A lysine on a loop near the start of the target chain sat among the antibody's side chains, with carboxylates at its charged tip and a tryptophan against its flank. That target was the beta subunit of high-molecular weight cobalt-containing nitrile hydratase from Pseudomonadota, and the binder was an antibody Fv. All structures and outcomes here were computed rather than measured, so real binding may differ.

The target sequence: MSYSGLANPKPKFRLDEEIIISKRGSQGHCRTPAYIRGKAGRIERYCGNFRNPEQLAENIKDADIIPLYRCVFNQHDIWNNYNGPKTDTLEIEIYEHWIERS

The starting design: VH: EVQLVESGGGLVQPGGSLRLSCAASGFTFSNYDMNWVRQAPGKGLEWVGEIGLKHNDGTTHYAESVKGRFTISRDDSKNSLYLQMNSLKTEDTAVYYCARLWDGFYSLSDENRPKGPWGQGTTVTVSS VL: DIVMTQTPLSLSVTPGQPASISCKSSQSFDDDDGGYGFNWVLQKPGQSPQRLIYEASNRASGVPDRFSGSGSGTDFTLKISRVEAEDVGVYYCMQILDFSTFGQGTKLEIK

Predicted starting complex, target first:
């Protein structure tokens, strides 16, 4: 779905939905950390709709409005040698265009 | 069971005002965007406007044909949706439906996707 | 505004025969989203509208399996494999991606 020109995009992911973070590359600044790309997680919260920060960083005047989510990941699924408890999680806010269905 | 019941329709003269209400039950009203849809006699469905969730600004949006004349509001504590119609015109004559068009972020299952999250409608007639 | 354009606007079908209704959107729906934001609605004579198909291809509760939806991108189709008398009414496609808009409607009648 192109976000171009949308004023009130509805979030397409639901609470507790299992998802995967896109492996796509980014030119310039990106809010999606490299270490989370390709990792499985789940949707914990819908945070609202905000201007695409990657487009803002490129000085695009009419940056797309995109849903933002809080996503939850297990630390053991992110790091190969994680020494903390097996139940440790990481919560990161991720824009919808970086999220794919499992 | 999901229910939406509209009320407040009636006969009004051009230039007049009318307020419609919609009572919701059977779902967590505050979790959903809510919509008004109308249908002029013998015509198709026309979206009138929408009011969003509180944490997504709770903003309202309107079809161009009603912008500036109609105001949508909601009272989540009463599970109620409202449509204030001012400066009414004969072309506003229609059946007005309250509708839940979006399944929502908090809907954890689609096992009971109801056919008709639409009310029965309330009739507004604008005539001299 | 996302414009939804239906064809045909009127359809007369012999009972037991198939019917097909097309809807074209001015905005592309994402193929990876499983038809998110695209619905079909039926309004039978004298009744309120009711959801028929959600997410392009999923039947709402209680909808007979002779109804099927398909499509992606900008092009969507509703099919009725064997039309019955109870299927008369006006069929609308609709979008909920950005606000909401309806197609013009397709009136289905029995020959």
């Amino acid at each position: 779905m192109s976000y171009s020109g949308l004023a009130n995009p509805k979030p397409k992911f639901r609470l507790d939905e299992e998802i995967i973070i896109s492996k796509r590359g980014s030119q310039g600044h990106c809010r999606t950390p490299a270490y989370i790309r390709g990792k499985a997680g789940r949707i914990e919260r819908y945070c609202g709709n905000f201007r695409n920060p990657e487009q803002l960083a490129e000085n695009i005047k009419d940056a797309d409005i995109i849903p933002l989510y809080r996503c939850v990941f297990n630390q053991h699924d992110i790091w190969n040698n994680y020494n903390g408890p097996k139940t440790d999680t990481l919560e990161i806010e991720i824009y919808e265009h970086w999220i794919e269905r499992s | 069971e999901v229910q939406l019941v509209e009320s407040g329709g009636g006969l009004v003269q051009p230039g007049g005002s009318l307020r419609l209400s919609c009572a919701a039950s059977g779902f967590t009203f505050s979790n959903y965007d809510m919509n008004w849809v109308r249908q002029a006699p013998g015509k198709g469905l026309e979206w009138v406007g929408e009011i969003g969730l509180k944490h997504n600004d709770g903003t309202t949006h309107y079809a161009e044909s009603v912008k500036g004349r109609f105001t949508i509001s909601r009272d989540d504590s009463k599970n109620s949706l409202y449509l204030q119609m001012n400066s009414l015109k004969t072309e506003d004559t229609a059946v007005y439906y309250c509708a839940r068009l979006w399944d929502g972020f908090y809907s954890l299952s689609d096992e009971n996707r109801p056919k008709g999250p639409w009310g029965q409608g309330t009739t507004v007639t604008v005539s001299s | 505004d996302i414009v939804m354009t239906q064809t045909p606007l009127s359809l007369s079908v012999t009972p037991g025969q198939p019917a097909s209704i097309s809807c074209k959107s001015s905005q592309s729906f994402d193929d990876d989203d499983g038809g998110y934001g695209f619905n079909w609605v039926l309004q039978k004579p004298g009744q309120s509208p009711q959801r028929l198909i959600y997410e392009a291809s999923n039947r709402a509760s209680g909808v007979p399996d002779r109804f099927s939806g398909s499509g992606s991108g900008t092009d969507f189709t509703l099919k009725i494999s064997r039309v019955e008398a109870e299927d008369v009414g006006v069929y609308y496609c609709m979008q909920i991606l950005d606000f909401s808009t309806f197609g013009q409607g397709t009136k289905l009648e029995i020959k």

I'll number each chain sequentially, marking heavy-chain residues H: and light-chain residues L:, and leaving the target's unprefixed. Our lysine was Lys10, held by H:Asp33, H:Glu50 and H:Trp102. Further along, Lys12 formed a salt bridge with L:Asp33, and Arg14 with L:Glu55. H:Phe105 lay between that loop and the strands bearing Tyr46 and Tyr69. Each round began from the best design so far, which I'll call the baseline.

## Round 1

Upon H:Gly104Leu + L:Tyr36Trp, the complex was predicted to form far less readily. In CDR-H3 the glycine had only grazed Arg14, while in CDR-L1 the tyrosine had rested on Lys12 and hydrogen-bonded to the Pro11 backbone. Both replacements added bulk, so crowding was plausible, but the variant could not be placed reliably enough to tell. The starting design remained the baseline.

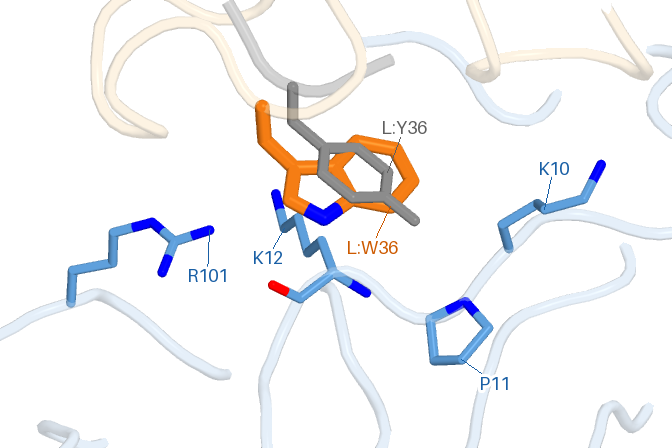
L:Tyr36Trp, with the old side chain gray, the new one orange, and target residues Lys10, Pro11, Lys12 and Arg101 blue. Here and below, any dashes link polar atoms that lie close in one sampled model; only those that persist from model to model count as bonds in the text.

## Round 2

With L:Gly37Leu built in, the antibody was expected to be a tighter partner. This CDR-L1 glycine had made no lasting contact, whereas leucine reached Lys10, probably covering the hydrocarbon stretch of the lysine. Nearby, H:Asp33 gained a hydrogen bond to Asn8, while L:Tyr36 and L:Asp98 lost theirs to the backbones of Pro11 and Ala7, respectively. The leucine was carried forward.

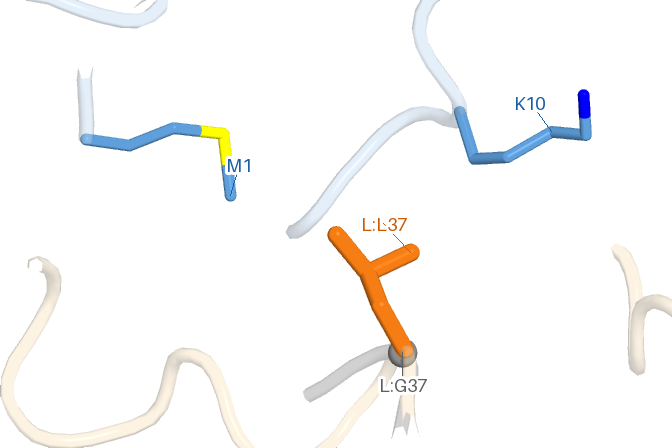
L:Gly37Leu beside target Met1 and Lys10.

## Round 3

Our calculations indicated that H:Phe105Met + L:Asp31Tyr strongly disfavored complex formation. The CDR-H3 phenylalanine had nestled among Phe13, Arg14, Leu15, Ile43, Arg45, Tyr46 and Tyr69, with a backbone hydrogen bond to Leu15. The CDR-L1 aspartate had no regular partner. That made the lost ring the likelier cause, although no trustworthy structure emerged to confirm it. Neither replacement was kept.

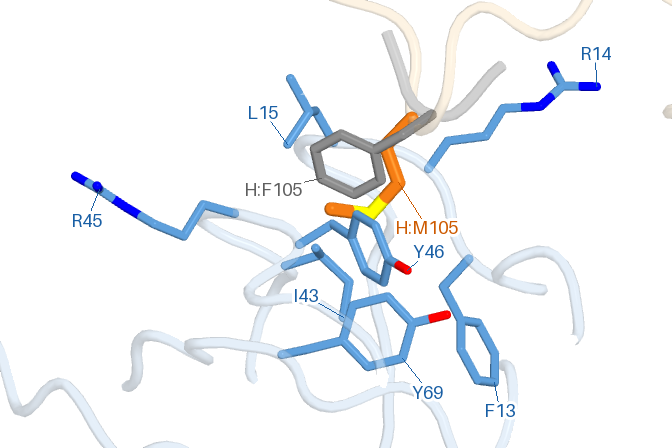
H:Phe105Met among target residues including Phe13, Leu15, Tyr46 and Tyr69.

## Round 4

The H:Phe105Ile variant was predicted to lose affinity. Isoleucine still touched Arg14, Leu15 and Tyr46 and picked up Pro11, but it let go of Phe13, Ile43, Arg45 and Tyr69, and the backbone bond to Leu15 disappeared. As a lone replacement, it suggested that being hydrophobic was insufficient here: a short, branched side chain apparently could not fill the space of a flat ring. The baseline stood.

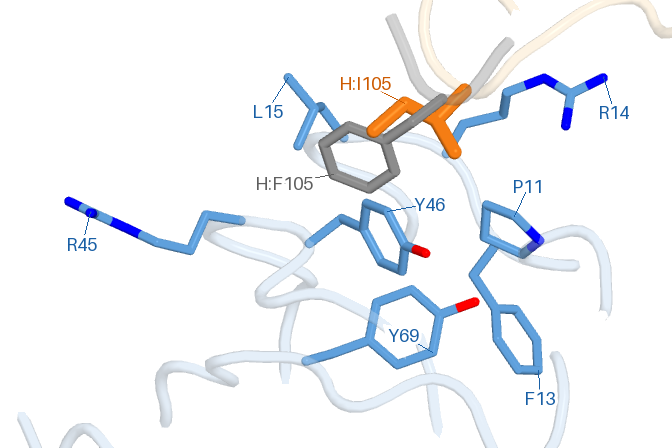
H:Phe105Ile near target Pro11, Arg14, Leu15 and Tyr46.

## Round 5

Upon H:Asn56Thr + H:Asp103Arg, the modelled complex formed about as readily as before. In CDR-H2, asparagine had hydrogen-bonded to Tyr46 and the Asn49 backbone, whereas threonine simply leaned on Tyr46. In CDR-H3, aspartate had hardly reached Arg14. Arginine lay against it and bonded to the Lys12 backbone, at the price of bringing positive charges together. Gains and losses may have cancelled, and the baseline was unchanged.

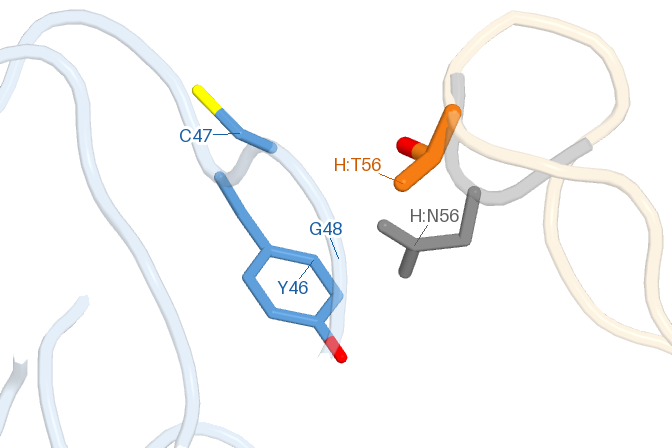
H:Asn56Thr by target Tyr46, Cys47 and Gly48, with the old binder overlaid on the new pose.

## Round 6

With L:Asp33Tyr + L:Tyr36Phe in CDR-L1, the target was expected to find the antibody a looser partner. The aspartate's salt bridges to Lys12 and Arg101 gave way to tyrosine packing against Met1 and Lys12. L:Tyr36 had touched Lys12 and bonded to the Lys10 backbone, but phenylalanine, lacking the hydroxyl, held neither. H:Asp33 also lost its salt bridge to Lys10. Either replacement could have been responsible, and both were dropped.

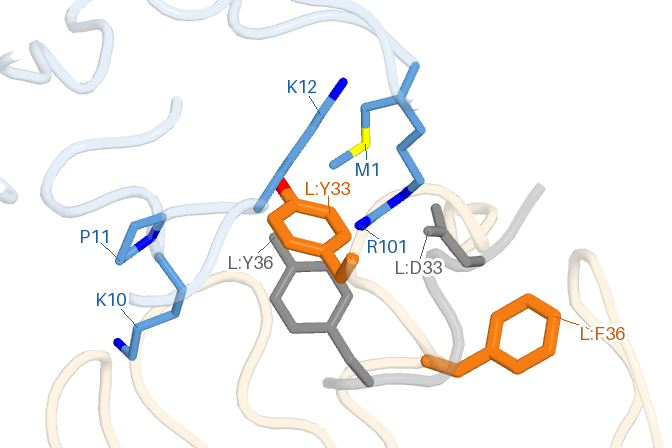
L:Asp33Tyr + L:Tyr36Phe near target Met1, Lys10, Lys12 and Arg101, with the old binder overlaid on the new pose.

## Round 7

In our calculations, H:Asp33Asn + H:His55Met weighed heavily against complex formation. The CDR-H1 aspartate had paired with Lys10 and hydrogen-bonded to Asn8, and neutral asparagine kept no stable contact. In CDR-H2, methionine retained the histidine's contact with Tyr46 and added Gly48, while the antibody shifted on the target. Losing the charge beside Lys10 seemed the more likely explanation, though it was not tested alone. The baseline held.

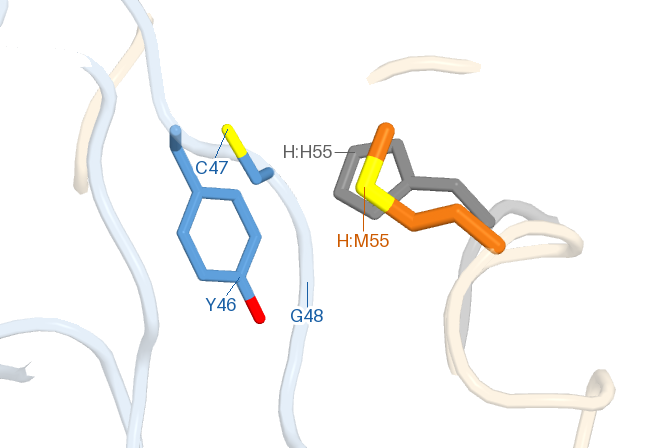
H:His55Met alongside target Tyr46, Cys47 and Gly48.

## Round 8

The L:Asp33Trp variant lost computed affinity. Tryptophan spread over Met1, Tyr3, Leu6 and Lys12 and hydrogen-bonded to the Lys10 backbone. However, the aspartate's salt bridges to Lys12 and Arg101 were gone, as was the one from H:Glu50 to Lys10. On this basic patch, broader packing apparently did not repay the loss of charge pairing. The aspartate stayed.

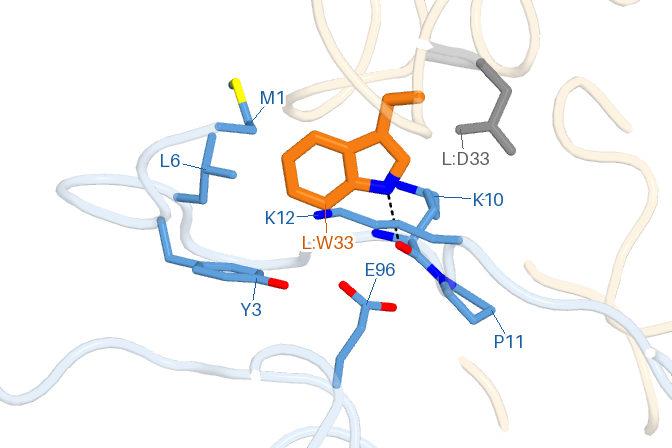
L:Asp33Trp among target Met1, Tyr3, Leu6, Lys10 and Lys12, with the old binder overlaid on the new pose.

## Round 9

Upon H:Phe105Asp + L:Asp33Glu, the complex was predicted to form much less readily, and no dependable arrangement was found. Glutamate preserved the charge that had faced Lys12 and Arg101, albeit on a longer arm. The heavy-chain replacement was more drastic, putting a small charged group where a ring had met Phe13, Leu15 and Ile43. The cost of burying that charge was a reasonable suspect. Both were discarded.

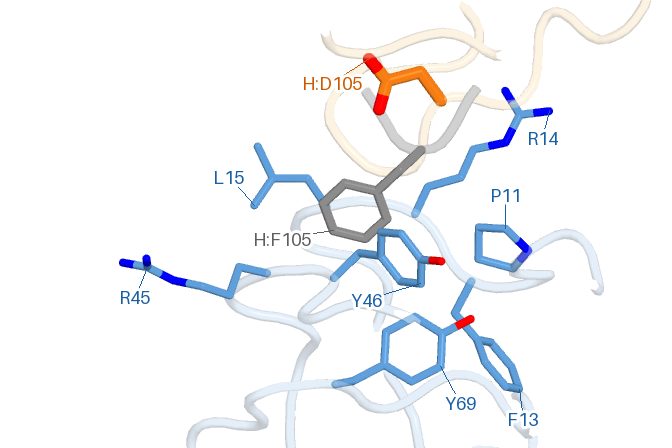
H:Phe105Asp with target residues including Phe13, Arg14, Leu15 and Tyr46.

## Round 10

Given H:Phe105Tyr + L:Tyr36Gly, the antibody was modelled as a looser partner. The new tyrosine kept most of the phenylalanine's neighbours and bonded to the backbones of Arg45 and Tyr46, but lost Tyr69 and the bond to Leu15. Glycine gave up the hold of L:Tyr36 on Lys10 and Lys12, and the H:Asp33 salt bridge vanished too. The pairing left open whether tyrosine alone would suit the pocket. The baseline was retained.

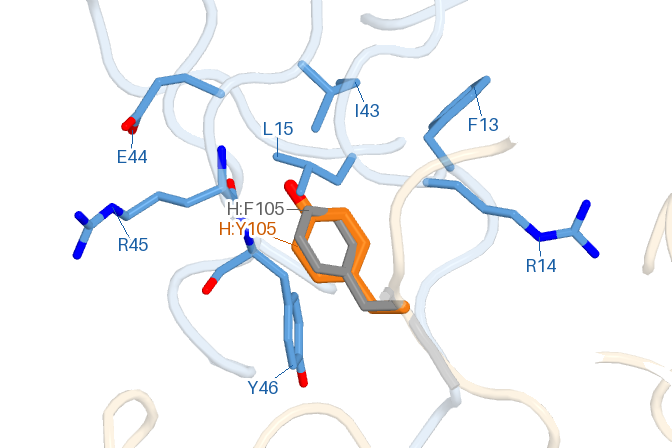
H:Phe105Tyr near target Phe13, Leu15, Ile43, Arg45 and Tyr46.

## Round 11

Our calculations indicated that H:Gly104Asp + H:Arg113Glu greatly disfavored complex formation. You might have expected acids in CDR-H3 to suit Arg14, especially as H:Arg113 had placed a positive charge near it. Yet aspartate only skimmed Arg14, as glycine had, and glutamate found no consistent partner. Meanwhile H:Asp33 lost its salt bridge to Lys10 and H:Asn56 its hydrogen bond to Tyr46, perhaps because the loop sat differently. Neither replacement went forward.

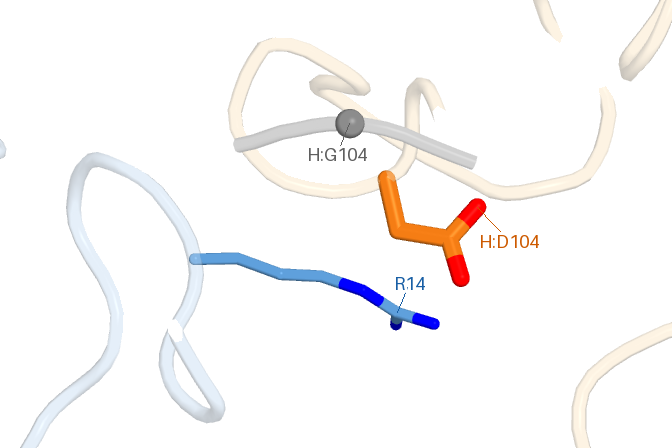
H:Gly104Asp next to target Arg14.

## Round 12

The H:Ser107Asp + L:Glu55Ile variant was predicted to lose a great deal of affinity. Both original residues had engaged Arg14, the CDR-H3 serine through a backbone hydrogen bond and the CDR-L2 glutamate through a salt bridge. Isoleucine could not supply that countercharge, which may have mattered, but the complex was too uncertain for new contacts to be read. The baseline stayed.

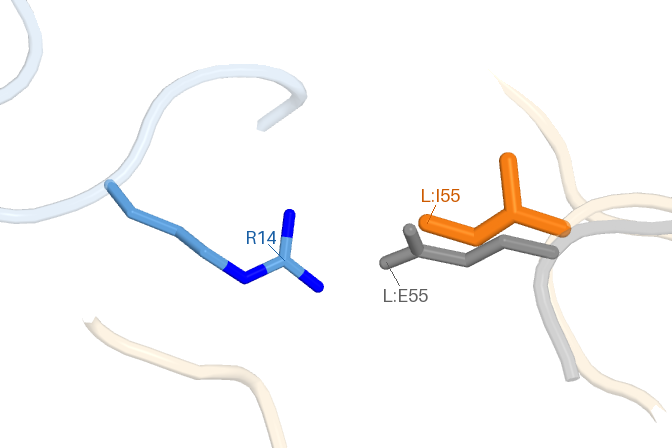
L:Glu55Ile by target Arg14, with the variant overlaid on the earlier design's pose.

## Round 13

Upon H:His55Asn + H:Phe105Glu, the complex was expected to form far less readily. Histidine and phenylalanine had both touched Tyr46, and their successors could not be located with any certainty. As in round 9, an acid had replaced the ring in a largely hydrophobic pocket, a plausible cause, although asparagine may have contributed. Both were set aside.

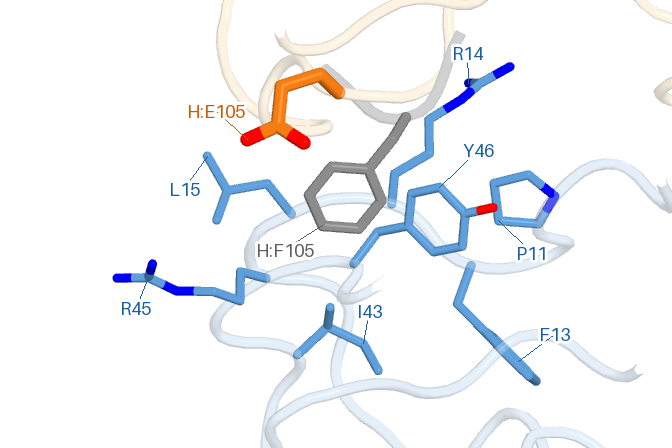
H:Phe105Glu among target residues including Phe13, Leu15, Ile43 and Tyr46.

## Round 14

With H:His55Gln + L:Gly35Asp engineered in, the antibody became a tighter predicted partner. Where histidine had touched only Tyr46, glutamine extended along the strand to Cys47 and Gly48 and hydrogen-bonded to the Tyr46 backbone, a natural role for a flexible amide. The CDR-L1 aspartate, like the glycine before it, made no persistent contact, though neighbouring L:Tyr36 gained packing against Lys10 and Pro11. Either could have helped, and both entered the baseline.

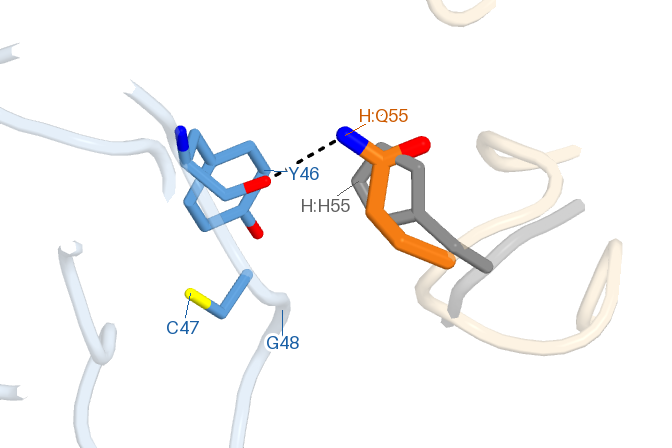
H:His55Gln alongside target Tyr46, Cys47 and Gly48.

## Round 15

By our calculations, H:Gly104Ile + H:Ser107Asp disfavored complex formation. In this baseline, glycine and serine each made a backbone hydrogen bond with Arg14. Isoleucine merely pressed against it, and aspartate disengaged. Between them, H:Phe105 lost its packing with Phe13, Arg14 and Leu15, suggesting that the flanking residues helped seat the ring. Neither replacement was adopted.

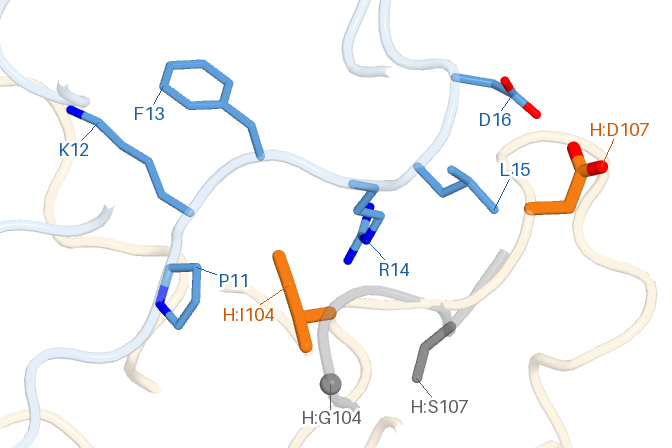
H:Gly104Ile + H:Ser107Asp beside the target stretch from Pro11 to Asp16.

## Round 16

The H:Gln55Pro variant was expected to lose affinity. Proline still touched Tyr46 and Cys47, but missed Gly48 and had no hydrogen-bond donor for the Tyr46 backbone. H:Leu53 also came away from Tyr46, and H:Asn56 lost its bond to the Asn49 backbone, so the rigid ring may have distorted CDR-H2. Glutamine remained.

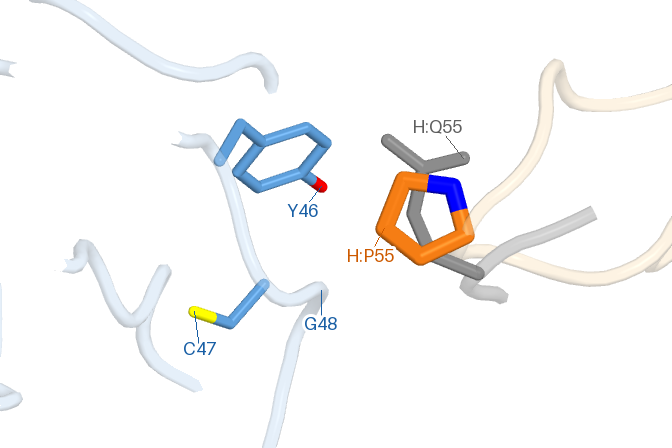
H:Gln55Pro by target Tyr46, Cys47 and Gly48.

## Round 17

Upon H:Leu53Met + L:Phe99Leu, the complex was predicted to form more readily. In CDR-H2, methionine lay against Tyr46 as leucine had, while in CDR-L3 the new leucine only brushed Ala7, where phenylalanine had rested. H:Glu50 gained packing with Asn8 and L:Ile96 with Lys10, but H:Gln55 lost Gly48 and its bond to the Tyr46 backbone. These mixed changes did not clearly explain the gain. Both replacements were kept.

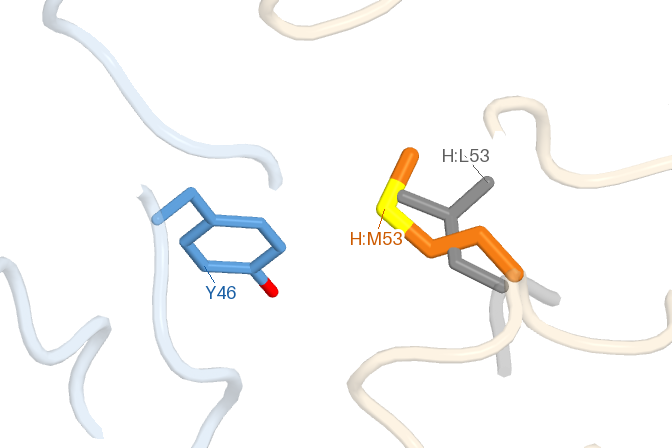
H:Leu53Met next to target Tyr46.

## The final design

The best design of the series carried H:Leu53Met + H:His55Gln + L:Gly35Asp + L:Gly37Leu + L:Phe99Leu. Its predicted binding ranked far above that of the start, and its interface was modelled with confidence.

Its sequence: VH: EVQLVESGGGLVQPGGSLRLSCAASGFTFSNYDMNWVRQAPGKGLEWVGEIGMKQNDGTTHYAESVKGRFTISRDDSKNSLYLQMNSLKTEDTAVYYCARLWDGFYSLSDENRPKGPWGQGTTVTVSS VL: DIVMTQTPLSLSVTPGQPASISCKSSQSFDDDDGDYLFNWVLQKPGQSPQRLIYEASNRASGVPDRFSGSGSGTDFTLKISRVEAEDVGVYYCMQILDLSTFGQGTKLEIK

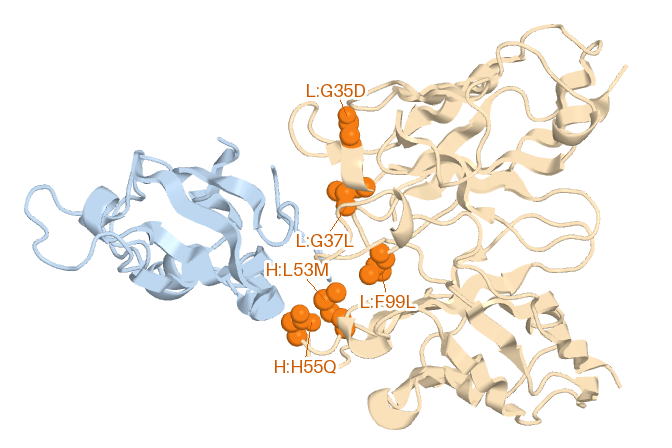
The whole final complex, with the target pale blue, the binder pale orange, and side chains that differ from the start as orange spheres.

So what did this target want from a binder? The predictions favored acids facing its basic residues: H:Asp33 and H:Glu50 at Lys10, L:Asp33 at Lys12 and Arg101, and L:Glu55 at Arg14. Around Lys10 they favored packing from H:Trp102, a hydrogen-bonding L:Tyr36 and a hydrophobic L:Leu37, the only gain traced to a single replacement. In the pocket between Leu15 and Tyr46 they preferred the aromatic ring of H:Phe105, with small H:Gly104 and H:Ser107 nearby. Along the Tyr46 strand they accepted more variety, with flexible H:Met53 and H:Gln55 and polar H:Asn56 in the best design.

They argued against isoleucine in place of H:Phe105, proline in place of H:Gln55, and trading the charge of L:Asp33 for aromatic bulk. With less certainty, because the replacements came in pairs, they also favored keeping acids out of the phenylalanine's pocket and its flanks, and leaving the salt bridges to Lys10 and Arg14 intact.